The target is a GyrI-like small molecule binding domain-containing protein from Glaciihabitans arcticus: MSMADLTLPVVAHRESEHYVGIAAKVAIADFGTETPKHFDELAAWAKDHGVQPGLEFIKYDVIDMAGVLSMVFCVVTESAVEGDDRVVAGVLPAGDYGTTTLTGTVDEVFDATAVLVGWAKERGVEWDAADTAEGHAFVSRIERYHTGPGENPEVVEIAIKTR

The starting binder is a nanobody, numbered sequentially along its chain: QVQLVESGGGLVQAGGSLRLSCAASGISFEFSVAAWYRQDPGKQRALVARIFATGSTDYDDSVKGRFTISRDNAKNTVHLQMNSLKPEDTAVYYCNALHALYLKSYWGQGTQVTVSS

The two are predicted to dock like this:
Amino acid sequence: MSMADLTLPVVAHRESEHYVGIAAKVAIADFGTETPKHFDELAAWAKDHGVQPGLEFIKYDVIDMAGVLSMVFCVVTESAVEGDDRVVAGVLPAGDYGTTTLTGTVDEVFDATAVLVGWAKERGVEWDAADTAEGHAFVSRIERYHTGPGENPEVVEIAIKTR
Amino acid sequence: QVQLVESGGGLVQAGGSLRLSCAASGISFEFSVAAWYRQDPGKQRALVARIFATGSTDYDDSVKGRFTISRDNAKNTVHLQMNSLKPEDTAVYYCNALHALYLKSYWGQGTQVTVSS
Repeated sequence: MSMADLTLPVVAHRESEHYVGIAAKVAIADFGTETPKHFDELAAWAKDHGVQPGLEFIKYDVIDMAGVLSMVFCVVTESAVEGDDRVVAGVLPAGDYGTTTLTGTVDEVFDATAVLVGWAKERGVEWDAADTAEGHAFVSRIERYHTGPGENPEVVEIAIKTR
Repeated sequence: QVQLVESGGGLVQAGGSLRLSCAASGISFEFSVAAWYRQDPGKQRALVARIFATGSTDYDDSVKGRFTISRDNAKNTVHLQMNSLKPEDTAVYYCNALHALYLKSYWGQGTQVTVSS
């Protein structure tokens, strides 16, 4: 059993958190090139606007079965920050989240998410999500990076808000 | 519209082999965790074998060394190679896919495997 690299899934209460981010529609095949591009752009924006960035995270808003994702590339902020034409501001809602933390590689994130989802299904946990005309929409589904660029192994916190 | 279609079931003598196949449309196995489950009368479906998006596999202890799950992403298919079959392997086998991004699970209609002594 190689579960040493994945924390046992739990449902845990999370407090609300402020963030700023760059919204984009990204095809799955483009994750490798688009992710660092958007985080670099957000870091430059934060510097230009005097915003102290916290941890980076990806927020998955809408998943289209055609493989196009509506995503927000985000950093946590300590307080509310005003966005602009380029950068959105928001709040991750407080509430219960199903969560697990992966120590490994980004290639393993999908498998770690599947473990969380399988665990949740066996316990009757329902995600705060809905089918829409644009795809499967999540109220709050995030992947938070606890390691800096170039660090190994990666530490990725996966959290999906429950109903 | 997602559809999983199983094939390859049937009647086989103990010690024989079968290869189950699952073809998907409307969903890609490349970004899915695929699995084979079995169902005995009056029981819940039980995991037999699972293949993760990374290629890692899990097997029920009763089939280790005898069954092999594999995925062909180019053909969008998943297979279960069943060797050294025993009468105890008799069941309806179901293909399952959990799409890692969509977080939805899909099932095939099932295929009967019958192993005679």

Every structure and outcome here is a prediction, and none rests on a binding measurement.

What does A34L do in the binder's CDR1? The variant is predicted to bind more tightly and becomes the working design. Neither alanine nor leucine makes steady contact with the target here, so the interface offers no direct explanation. Leucine may fill space within the nanobody and steady the loop.

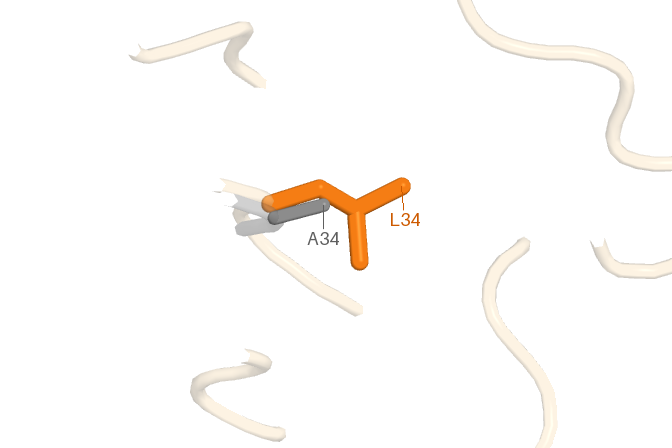
A34L, with no target residue near enough to draw; close-ups show old side chains in gray, new ones in orange and target residues in blue. Here and below, any dashes link polar atoms that lie close in one sampled model; a bond that most other predictions lack is treated as absent in the text.

How does K104L fare in CDR3? Predicted affinity falls, so lysine stays. It forms a salt bridge with the target's D131, whereas leucine finds no steady partner. Nearby, the binder's Y102 gains a hydrogen bond to the target's M65 backbone but leaves H136. The missing charge pair is the likeliest cause.

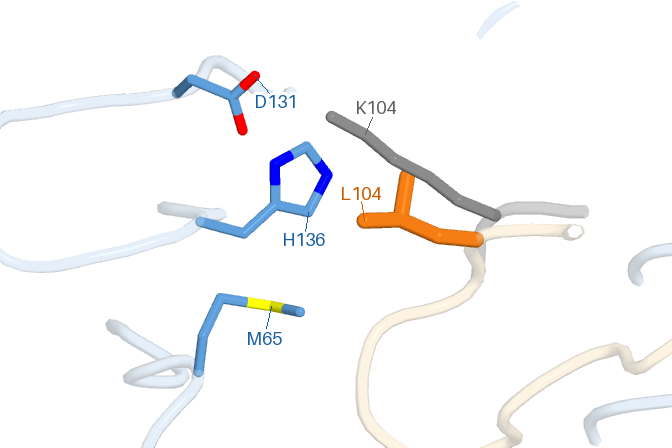
K104L with target residues M65, D131 and H136.

What about T54D in CDR2? This mutation is expected to reduce affinity and is dropped. Threonine rests against the target's E108 and D111 and hydrogen-bonds to D111. Aspartate keeps only the backbone bond to D111 and brings a negative charge close to both acids. That repulsion probably outweighs its new contacts with the target's M1.

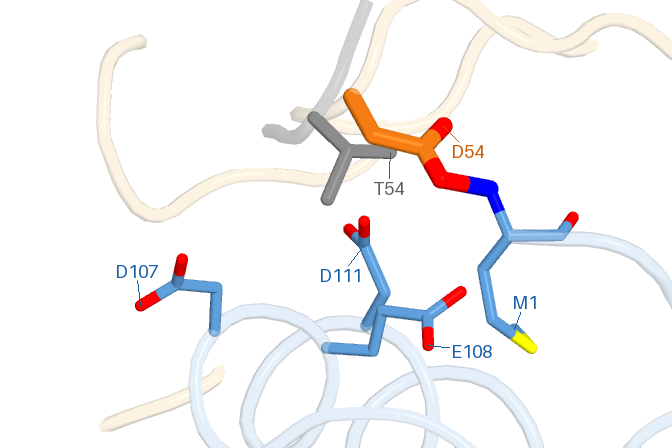
T54D with target residues M1, D107, E108 and D111.

Does S56T, also in CDR2, make a difference? Predicted affinity is essentially unchanged, and serine remains. Serine hydrogen-bonds to the backbone of the target's M1, while threonine bonds to S2 and touches both residues. This looks like an even trade at a chain end that may well be flexible.

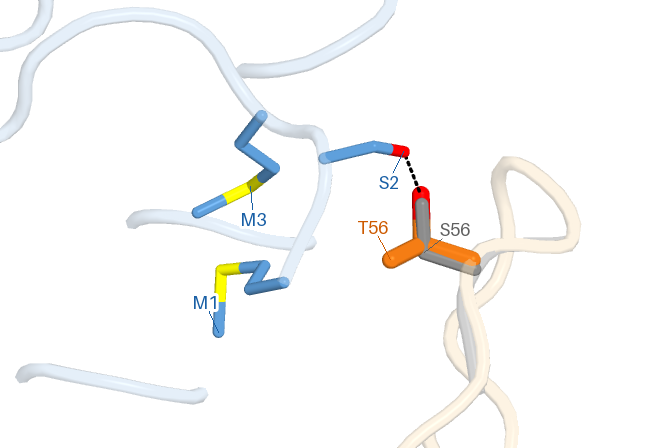
S56T with target residues M1, S2 and M3.

What happens with F52W in the same loop? The variant outperforms the working design in silico and replaces it. Both rings lie against the target's helical D111 and V115, and the broader tryptophan may cover them more fully. In CDR3, Y102 gains a hydrogen bond to the target's D64 backbone and L103 reaches its I160. Those contacts also appear with T54D, so they may not be the reason.

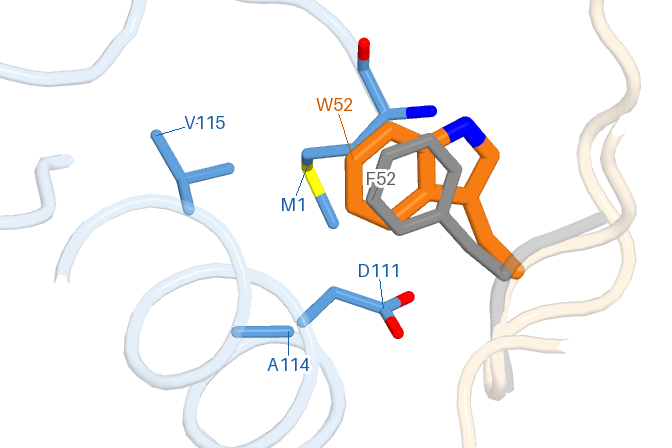
F52W with target residues M1, D111, A114 and V115.

How does CDR3 respond to L103Y? Predicted affinity falls sharply, and leucine is kept. It nestles among the target's V117, W127, F138, R141 and I160. Tyrosine picks up H136 but loses R141 and I160, and the binder's I27 and V33 come away from the target. The long, polar-tipped ring seems a poor match for this largely hydrophobic pocket.

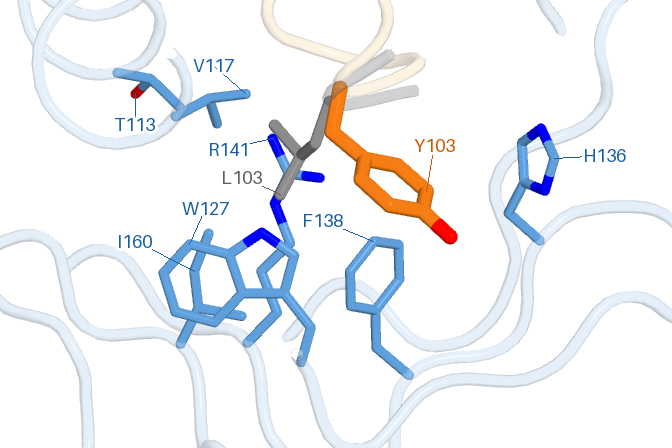
L103Y with target residues T113, V117, W127, H136, F138, R141 and I160.

Back in CDR2, what does W52M do? The variant is predicted to bind far more weakly, so tryptophan stays. Methionine still touches the target's D111 but misses V115, which both phenylalanine and tryptophan reach. A broad, rigid ring apparently spans this helix better than a thin, flexible chain.

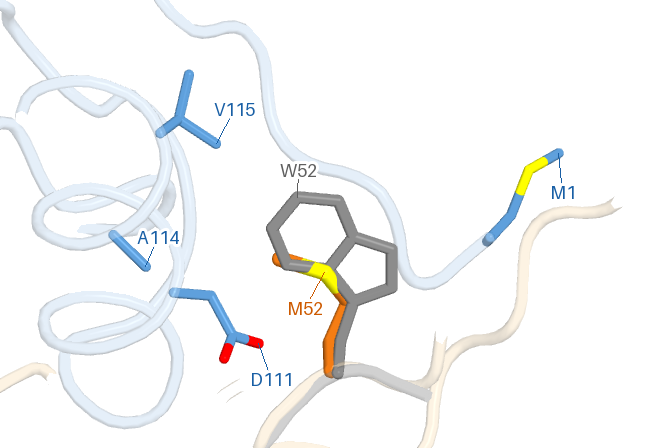
W52M with target residues M1, D111, A114 and V115.

What is the effect of A100N in CDR3? Predicted affinity is much lower, and the mutation is discarded. Alanine sits against the target's F110, and its backbone hydrogen-bonds to R141. Asparagine keeps both and adds a bond to the F110 backbone, yet the binder's I27 and V33 lose their hold on the target's M65 and A114. Burying a polar amide here may cost more than the new bond repays.

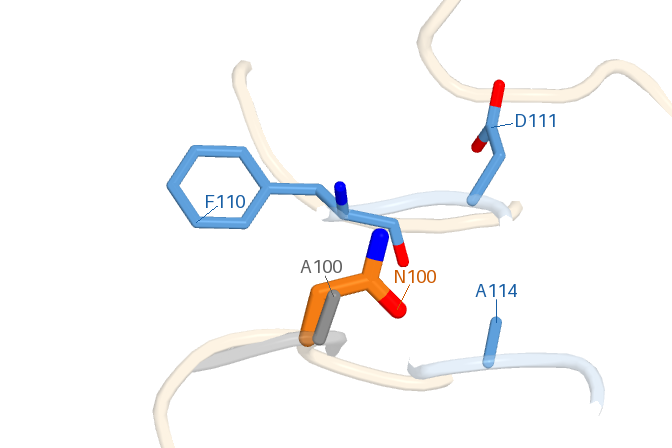
A100N with target residues F110, D111 and A114.

And Y102R, further along CDR3? It underperforms badly in silico, leaving tyrosine in place. Tyrosine lies against the target's I63, M65 and H136 and hydrogen-bonds to the backbone from I63 to M65. Arginine holds on to M65 alone, which suggests that this site needs the flat surface of an aromatic ring.

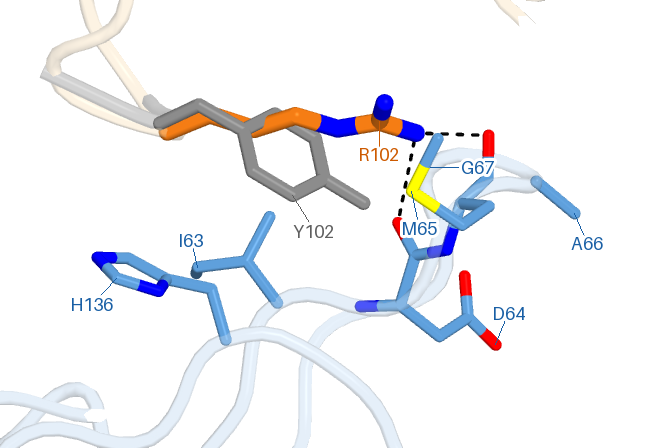
Y102R with target residues I63, D64, M65, A66, G67 and H136.

What does A53I bring to CDR2? Predicted affinity rises, and isoleucine joins L34 and W52 in the working design. Alanine offers only a backbone hydrogen bond to the target's D111. Isoleucine preserves it and also settles against F110 and D111, probably covering hydrophobic surface that a lone methyl group cannot reach.

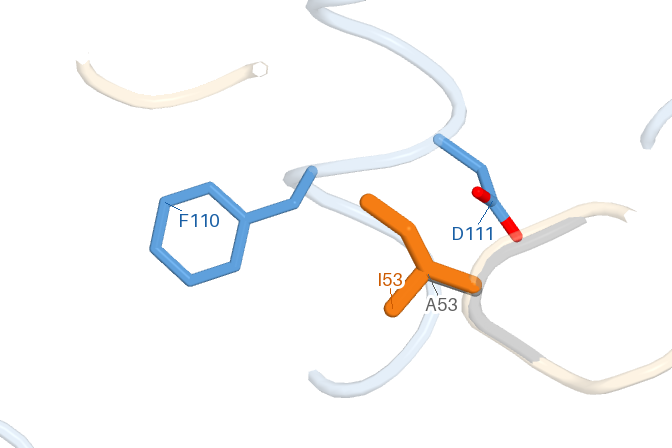
A53I with target residues F110 and D111.

How does V33F play out in CDR1? It is expected to reduce affinity greatly and is not adopted. Valine and phenylalanine both touch the target's A114, so the extra bulk brings no new partner, and the binder's Y102 stops packing against the target's D64. Crowding against the helix is plausible, though the contacts alone do not explain so large a drop.

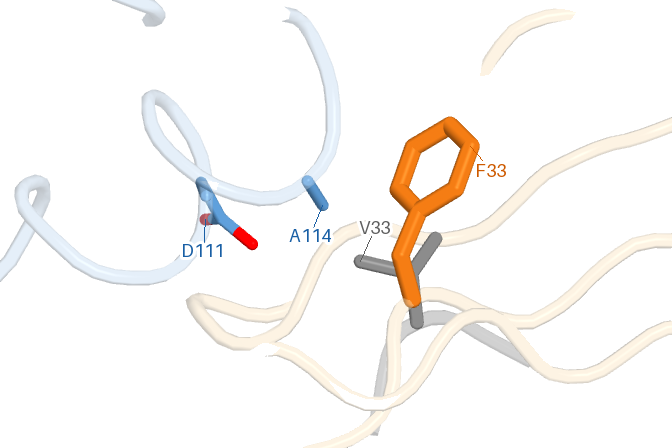
V33F with target residues D111 and A114.

What follows from Y102F in CDR3? The variant performs about the same in silico, and tyrosine is retained. Phenylalanine keeps the packing against the target's I63, D64, M65 and H136 but gives up the hydrogen bonds to the D64 and M65 backbone. Taken with the arginine result, this suggests that the ring matters more than the hydroxyl.

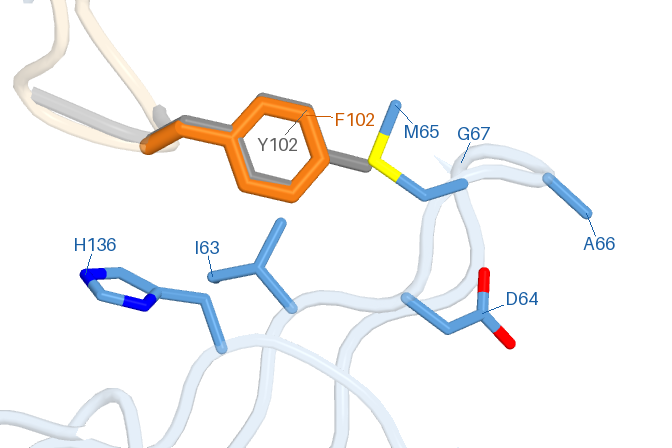
Y102F with target residues I63, D64, M65, A66, G67 and H136.

What if CDR1 gains a hydroxyl through F31Y? Predicted affinity holds roughly steady, so phenylalanine remains. It touches the target's I28 and F110, whereas tyrosine touches only I28. This position's contact with F110 appears to be dispensable.

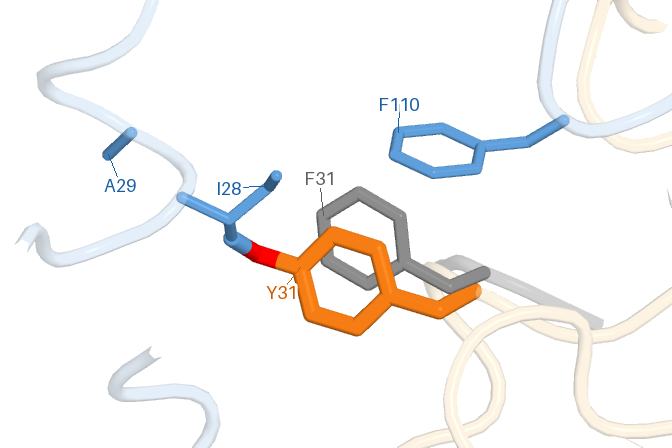
F31Y with target residues I28, A29 and F110.

How does A100V compare in CDR3? Predicted affinity barely moves, and alanine stays. Valine keeps the target's F110 and the backbone bond to R141, and adds A114. Meanwhile the binder's I53 stops packing against the target's D111, and Y102 loses its bond to the M65 backbone, perhaps cancelling the gain. Since valine is tolerated, asparagine's problem is more likely polarity than size alone.

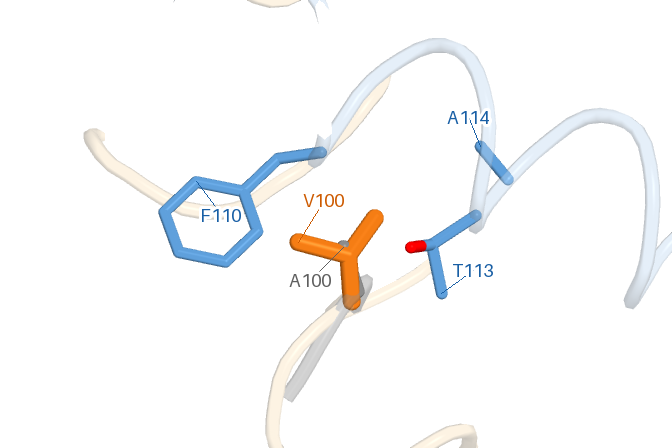
A100V with target residues F110, T113 and A114.

Does T57R in CDR2 change anything? The variant is predicted to bind about as tightly as the working design, which keeps threonine. Neither side chain makes steady contact with the target, so the added positive charge presumably has nothing to pair with.

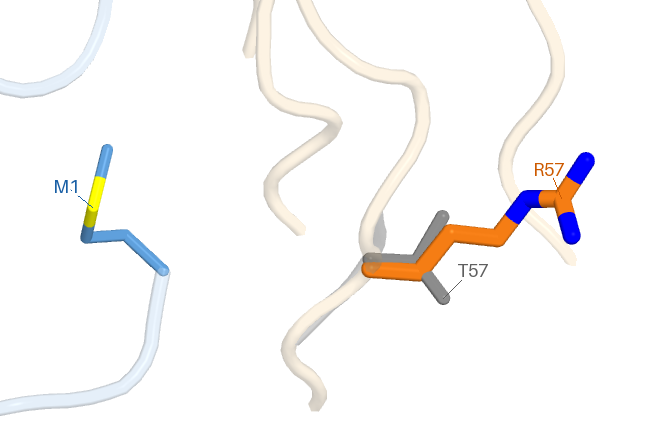
T57R with target residue M1.

What about F31M in CDR1? Predicted affinity stays level, and the mutation is not carried forward. Methionine touches the target's I28 and F110 just as phenylalanine does. Unlike position 52, this spot does not seem to need a ring.

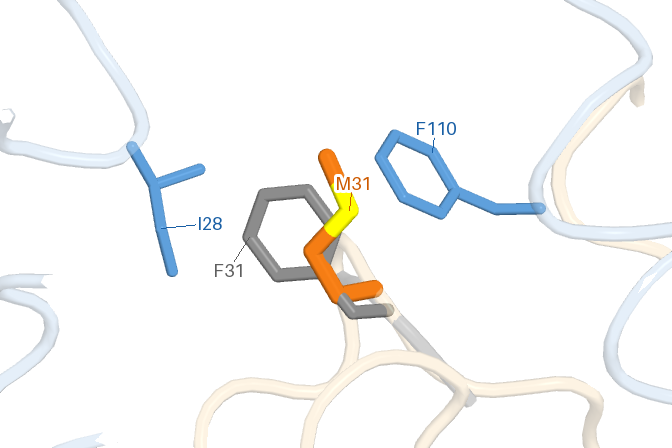
F31M with target residues I28 and F110.

The best design overall combines A34L, F52W and A53I. It is predicted to bind far more tightly than the starting nanobody, with a confidently modelled interface: QVQLVESGGGLVQAGGSLRLSCAASGISFEFSVLAWYRQDPGKQRALVARIWITGSTDYDDSVKGRFTISRDNAKNTVHLQMNSLKPEDTAVYYCNALHALYLKSYWGQGTQVTVSS

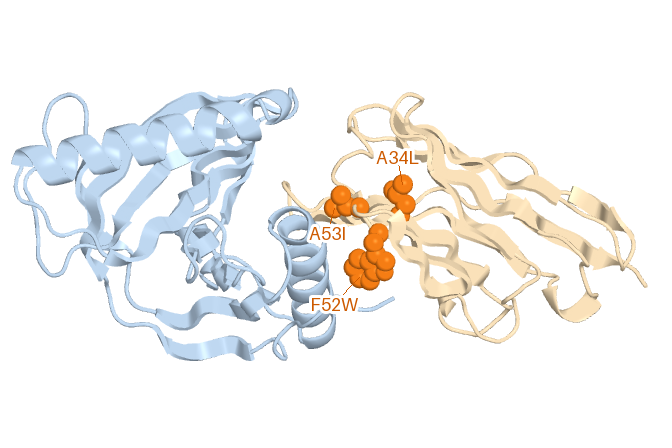
The final complex, with the target in pale blue, the binder in pale orange and side chains that differ from the start as orange spheres.

So what does this target want from a binder? The predictions favor close, mostly hydrophobic coverage of its helix from E108 to V117. On the binder, that means an aromatic ring at 52, with tryptophan the best tried, isoleucine at 53, and compact nonpolar residues at 33 and 100. Threonine suits position 54, where it hydrogen-bonds to the target's D111. The binder's L98 and L101 also sit in the interface but were never varied.

In the rest of CDR3, the predictions favor an aromatic ring at 102 against the target's I63 to M65 and H136, leucine at 103 in the pocket around W127 and F138, and a positive charge at 104 to pair with D131. Away from the contact surface, leucine is preferred to alanine at binder position 34, while 31, 56 and 57 tolerate the substitutions tried.

The predictions argue against a negative charge beside the target's E108 and D111, large rings at binder positions 33 or 103, a polar amide at 100, trading away the rings at 52 or 102, and removing the charge at 104. Across these variants, a good match of shape and charge appears to count for more than an extra hydrogen bond.